# Nanobody designs against a Thermococcus MoaD family protein

The nanobody covers a largely hydrophobic strand surface on the MoaD family protein of Thermococcus sp. LS2, along with neighbouring loops and the C-terminal tail. All structures and binding outcomes here are predictions, with no experimental measurements behind them.

Target sequence: MKTVHLMYAGKVSEITGKLKEDIKIDDECTVYDLLKKLTMRYTPGFKKEVFDPEKAETMPDVIILINGSIVRDFNKKLNDGDFVSILQAVSGG

Starting nanobody: QVQLQESGGGLVQPGGSLRLSCAASGSISGIIQLGWYRQPPGKQREWVATITIDGDKFYADSVKGRFAISRDNAKNTVYLQMNDLKPEDTAVYYCNAVKGPDVSWGQGTQVTVSS

This is the structural model for those sequences.
């Protein structure tokens, strides 16, 4: 069992009703598996606005950060203690 | 433990500008994200902007094009330049820092946009 730390920003935090939560995951959990779990937990808003597990795609304005770095490969395995940010945002700067 | 102190808030006319500062001290090595949030009167705290360890910057839709986040690593300070301020931007502004599992928050600085 691993624990990951979630932080939600923008519309995502409205959908979950939370700024932050910790989630226990199994040792083989990937980014995709985590996003699918959140999609099922926060139905129907998360699927509609954040991540479609059937297409394995985020909405265009959604950014996934792991430990401060953008992640685009959802097959990547999560590590114990990873800090995952899910932002509904406009890139800038 | 990361300690954060915001400054630069105040009263400003619509269309005006303010620059907020957030000084980080304490165990600051290993911070991966710095951000700004705000709490408007009678509402929940909402996200404004984030700057990552890689220097990537992200903004809430409501502030894009008007606000700019930056940081000065030598001073351990994150800034929020706020331009073209609107009454809707009135809020207590908080900075935060993410280090490992922990999110640290400042005490907040009041921004009031009123004629």
């Amino acid at each position: 069992m691993k624990t990951v730390h979630l932080m939600y920003a923008g519309k995502v935090s409205e959908i979950t009703g939370k700024l932050k939560e910790d989630i226990k995951i199994d040792d083989e959990c990937t980014v995709y598996d985590l996003l699918k779990k959140l999609t099922m937990r926060y139905t129907p808003g998360f699927k509609k606005e954040v991540f479609d597990p059937e297409k394995a795609e985020t909405m265009p304005d959604v950014i996934i950060l792991i430990n401060g770095s953008i992640v685009r490969d959802f097959n990547k395995k999560l590590n114990d203690g990873d800090f995952v940010s899910i932002l509904q945002a406009v890139s800038g700067g | 433990q990361v300690q954060l102190q915001e400054s630069g808030g105040g009263l400003v006319q619509p269309g005006g500008s303010l620059r907020l500062s957030c000084a980080a001290s304490g165990s600051i090595s290993g911070i991966i994200q710095l951000g700004w949030y705000r709490q408007p009167p009678g509402k929940q705290r909402e996200w404004v902007a984030t700057i990552t360890i890689d220097g990537d910057k992200f903004y809430a839709d409501s502030v894009k094009g008007r606000f700019a986040i930056s940081r000065d690593n030598a001073k351990n300070t994150v800034y929020l330049q706020m331009n073209d301020l609107k009454p809707e931007d009135t809020a207590v502004y908080y900075c935060n820092a993410v280090k490992g599992p922990d999110v640290s928050w400042g005490q907040g600085t009041q921004v009031t946009v009123s004629s």

Residues are numbered sequentially along each chain, without an antibody numbering scheme, and target residues are marked as such. Each design is built on and compared with the parent sequence, meaning the best one so far.

## Design 1: D56M/K57L/G100L

D56M/K57L/G100L is predicted to be very harmful. In the parent, CDR2 residue D56 grazes target I70, K57 forms a backbone hydrogen bond with target G92, and CDR3 residue G100 grazes target F83. With hydrophobic side chains at all three sites, no reliable pose emerges, so the cause cannot be located.

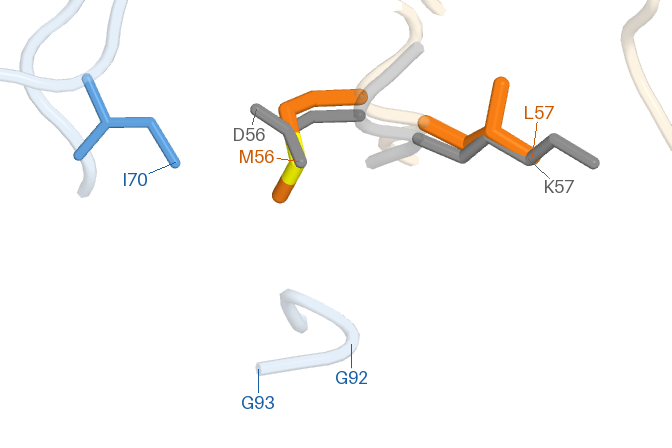
K57L and D56M near target I70, G92 and G93, with old side chains gray, new ones orange and target residues blue. These views use one predicted model apiece and draw its polar contacts as dashes; the text follows the consensus of the predictions, so the two can differ.

## Design 2: T52E/Y59F

The calculation strongly disfavors T52E/Y59F. Originally, T52 packs against target L65, while Y59 pairs its backbone with target V90 and rests on target G92. The variant has no dependable pose. A carboxylate beside leucine may be costly, though the lost tyrosine hydroxyl could also matter.

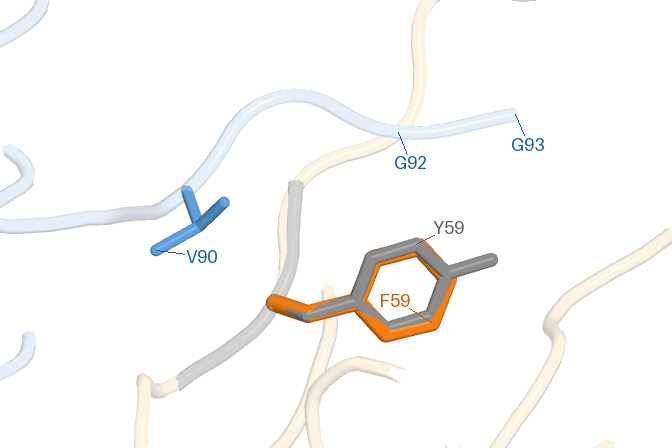
Y59F, laid onto the earlier pose, with target V90, G92 and G93.

## Design 3: I53E/D54Q/V98M

With I53E/D54Q/V98M, the modelled interface deteriorates sharply. Position 53 loses its packing on target G68, and position 54 its hydrogen bond to target S69, perhaps because glutamine is too long. M98 keeps valine's contact with target F83 and adds target M7, but Y37 leaves that methionine and T52 leaves target L65.

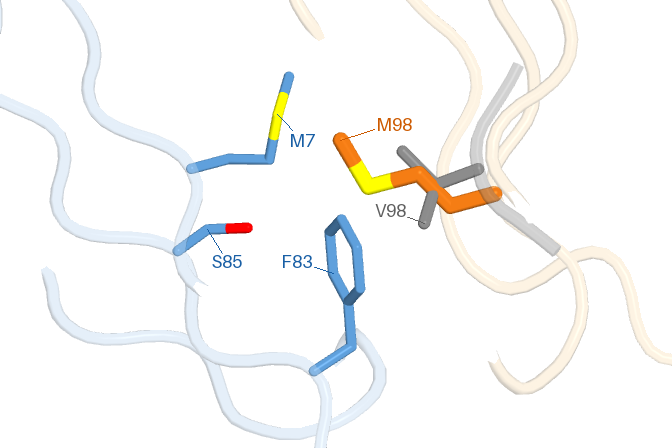
V98M with target M7, F83 and S85.

## Design 4: D54N/Y59R

D54N/Y59R is predicted to bind more tightly and becomes the parent sequence. Asparagine, similar in size to aspartate, retains the hydrogen bond to target S69. R59 preserves the backbone bond to target V90 and lies against target G93 instead of G92. Packing by T52 and I53 recedes, so the contacts do not explain the gain. Both changes make the binder more positive, which might suit the target's terminal carboxylate.

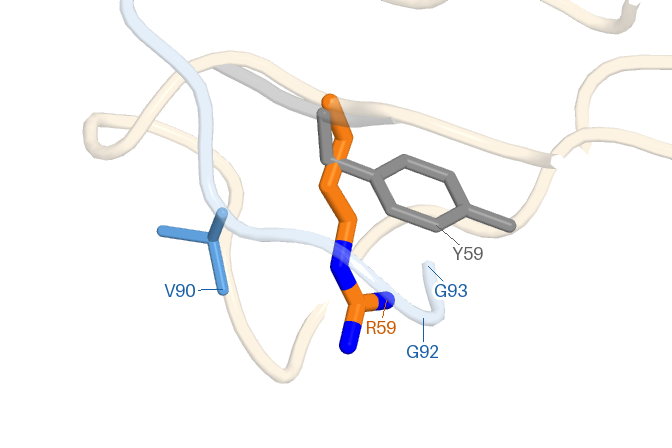
Y59R with target V90, G92 and G93.

## Design 5: D56T/R59G/G100L

D56T/R59G/G100L is predicted to be highly deleterious. The binder adopts another pose, with T56 moving from target I70 to K20, and L100 from target F83 to I63, L87, Q88 and A89. G59 has no steady contact. Glycine may loosen the backbone that paired with target V90, or the added leucine may promote the rival arrangement.

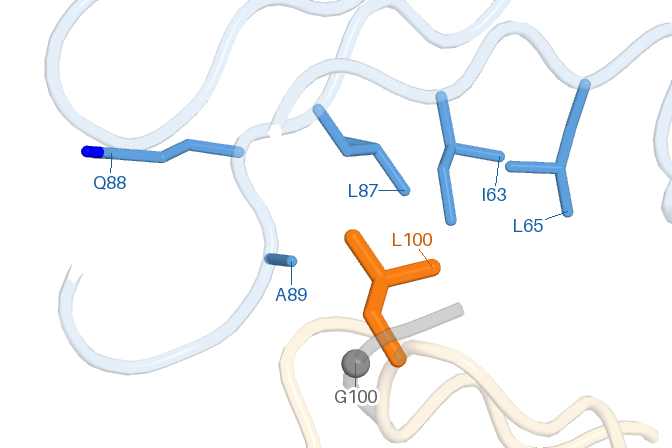
G100L, with the old binder laid onto the new pose, beside target I63, L65, L87, Q88 and A89.

## Design 6: N54L/K57H

Much weaker binding is predicted for N54L/K57H. Leucine cannot make asparagine's side-chain hydrogen bond to target S69 and only brushes that loop. H57 loses lysine's backbone bond to target G92, and both it and R59 part from target G93. CDR2 thus gives up polar contacts at two sites.

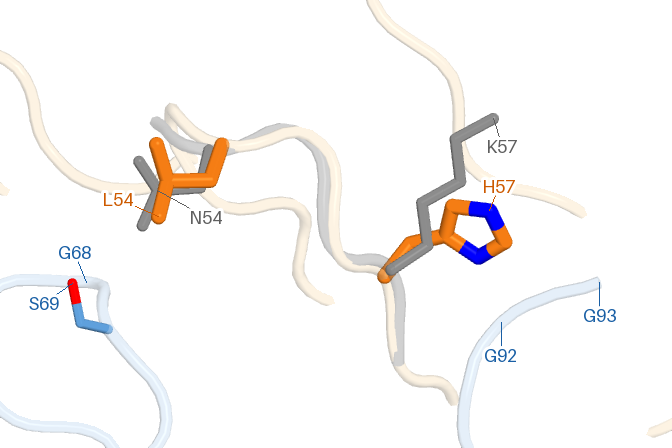
K57H and N54L with target G68, S69, G92 and G93.

## Design 7: N54D/D56G

N54D/D56G is disfavored by the calculation. D54 only skims target G68 and S69, G56 loses the light contact with target I70, and framework W47 gains target L87. Aspartate does bond to target S69 in the starting design, so losing that bond here may reflect its surroundings, such as a loop loosened by glycine.

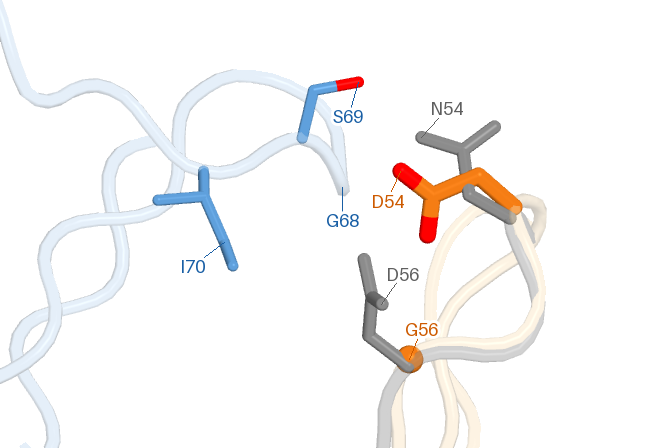
N54D and D56G with target G68, S69 and I70.

## Design 8: I53M/V103A

The modelled interface deteriorates greatly with I53M/V103A. Position 53 gives up only a marginal contact with target G68. In CDR3, V103 packs against target M7, K20 and F83, whereas alanine scarcely reaches M7. This lost hydrophobic cover is the likelier cause, although neither change is tested alone.

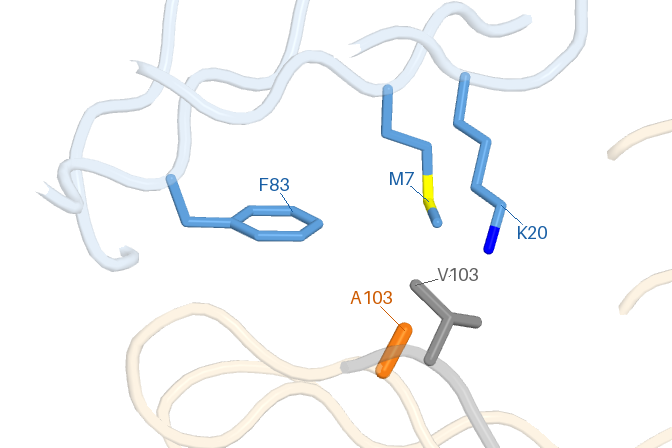
V103A with target M7, K20 and F83.

## Design 9: I53D/F58L/R59N

I53D/F58L/R59N is predicted to bind far more weakly. The parent's F58 sits among target I63, L65, I70, L87, A89 and S91. In the variant's altered pose, L58 meets target M7 and K20, while D53 and N59 lose hold of target G68 and V90, respectively. Leucine may be too small to replace the ring on this broad hydrophobic patch.

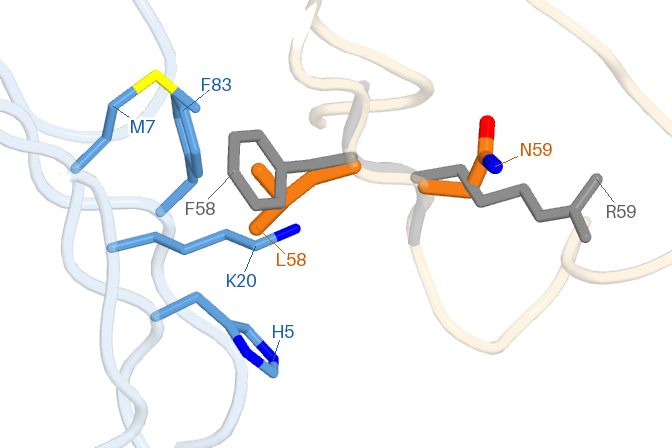
F58L and R59N, with the old binder laid onto the new pose, beside target H5, M7, K20 and F83.

## Design 10: I32F/Q33E/I53K

The calculation favors I32F/Q33E/I53K, and all three changes enter the parent sequence. In CDR1, F32 offers a larger surface to the same target residues, N67 and F83. E33 keeps the hydrogen bond to target S85 and shifts its packing from target G68 to L65. K53 adds a hydrogen bond, unavailable to isoleucine's side chain, to the backbone of target N67 and packs on target G68.

W47 gains target L87 and T52 regains target L65, while R59 leaves target G93. The benefit belongs to the three changes jointly.

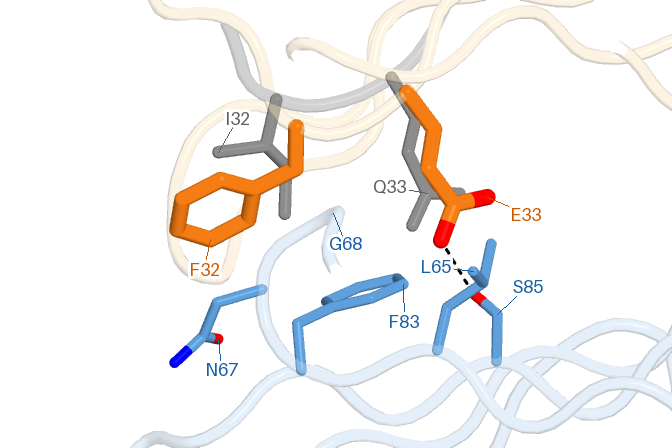
Q33E and I32F with target L65, N67, G68, F83 and S85.

## Design 11: F32L/E33L

F32L/E33L is predicted to be severely harmful. The pose changes, taking position 32 from target N67 and F83 to A89, and position 33 from target L65 and S85 to M7 and L87. Leucine cannot supply the hydrogen bond to target S85, which may help fix the binder's orientation on an otherwise greasy surface.

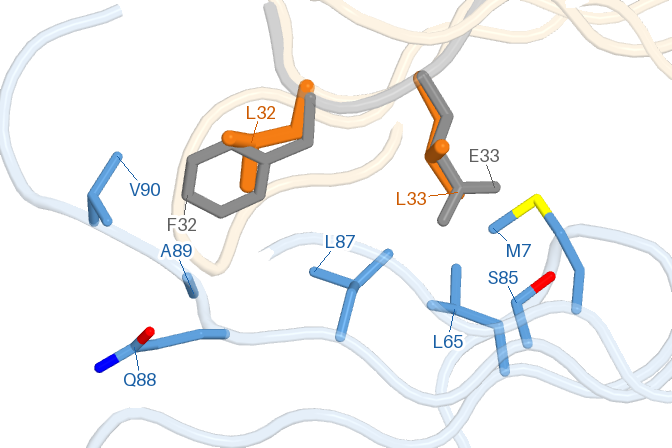
E33L and F32L, with the old binder laid onto the new pose, beside target M7, L65, S85, L87, Q88, A89 and V90.

## Design 12: F32P/T50V

F32P/T50V is heavily disfavored by the calculation, which settles on no trustworthy pose. Proline removes the ring that lies on target N67 and F83 and may distort CDR1. The parent's T50 only grazes target L87, but valine's share in the result is unknown.

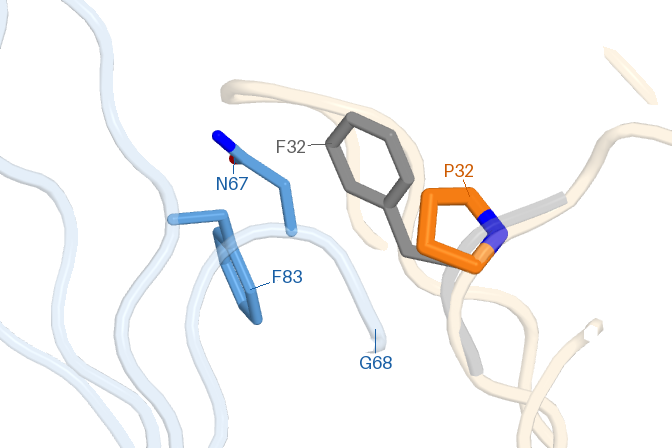
F32P with target N67, G68 and F83.

## Design 13: F32R/V98A

A strongly deleterious effect is predicted for F32R/V98A, and the pose is uncertain. Both parent residues pack against target F83. Making one charged and shortening the other plausibly strips nonpolar cover from that ring.

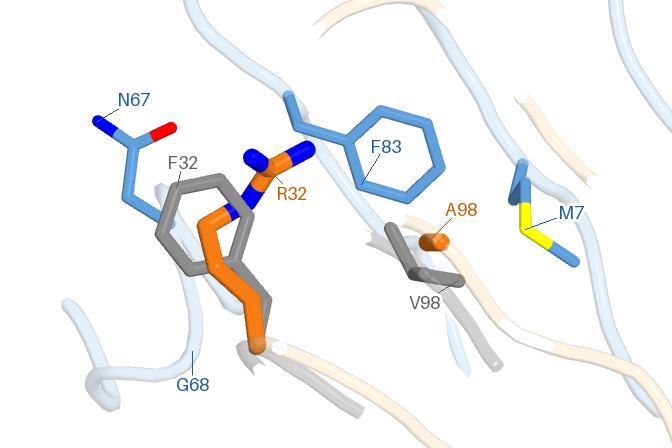
F32R and V98A with target M7, N67, G68 and F83.

## Design 14: T50V/R59Y

With T50V/R59Y, predicted binding is much weaker. V50 touches target L87 as lightly as threonine does, and Y59 keeps the backbone bond to target V90 while adding target G92. Elsewhere, W47 loses target L87 and V103 loses target K20. These modest shifts hardly explain so large a drop, which could come from either change.

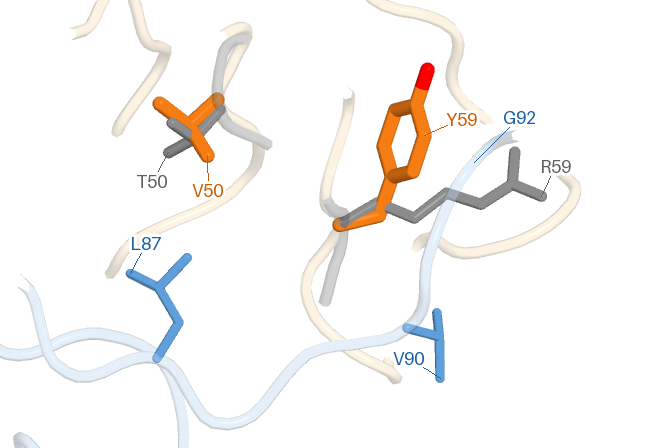
R59Y and T50V with target L87, V90 and G92.

## Design 15: G55D/G100H

G55D/G100H is predicted to be beneficial and becomes the parent sequence. Position 55 has no steady target contact before or after, and H100 adds only a glancing contact with target G81 to that with F83. Framework R45 gains target L19, while P101 leaves target H5 and V103 leaves target K20. The contacts give no clear explanation, though replacing two glycines might steady the loops.

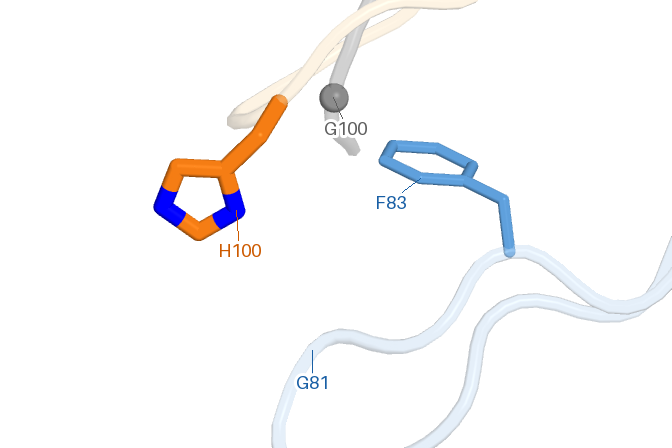
G100H with target G81 and F83.

## Design 16: V98F/D102S

The modelled interface deteriorates substantially with V98F/D102S. F98 packs on target M7 and F83 as valine does, and position 102 still just brushes target F83. However, V103 loses its packing on that ring, suggesting that the bulkier F98 crowds it out. The serine may also contribute.

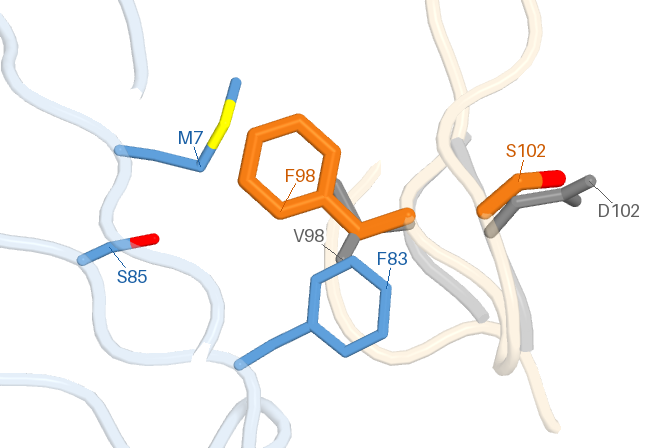
V98F and D102S with target M7, F83 and S85.

## The best design

Design 15 is the best overall, carrying I32F/Q33E/I53K/D54N/G55D/Y59R/G100H. The calculation favors it strongly over the start and models its interface with confidence.

Final nanobody: QVQLQESGGGLVQPGGSLRLSCAASGSISGIFELGWYRQPPGKQREWVATITKNDDKFRADSVKGRFAISRDNAKNTVYLQMNDLKPEDTAVYYCNAVKHPDVSWGQGTQVTVSS

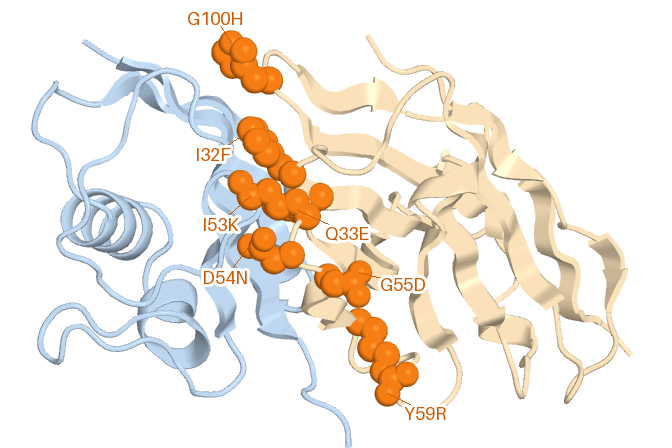
The final complex, with the target pale blue, the binder pale orange and side chains that differ from the start as orange spheres.

## What this target wants from a binder

The predictions favor hydrophobic cover on two patches. Aromatic F58 and W47 cover the one around target L87 and A89, with F58 extending to target I63, L65 and I70. F32, V98 and V103 surround target F83, and V98 also reaches target M7. Valine appears well sized in CDR3: designs with alanine at 98 or 103, or a larger residue at 98, are all disfavored.

Around these patches, the predictions favor specific hydrogen bonds: E33 to target S85, K53 to the backbone of target N67, the short polar N54 to target S69, and the backbone of R59 to target V90.

The calculation argues against leucine at 33, 54, 58 or 100, acidic residues at 52 or 53, proline or arginine at 32, valine at 50, and glycine at 56 or 59. Every design combines changes, so these preferences for individual positions remain inferences.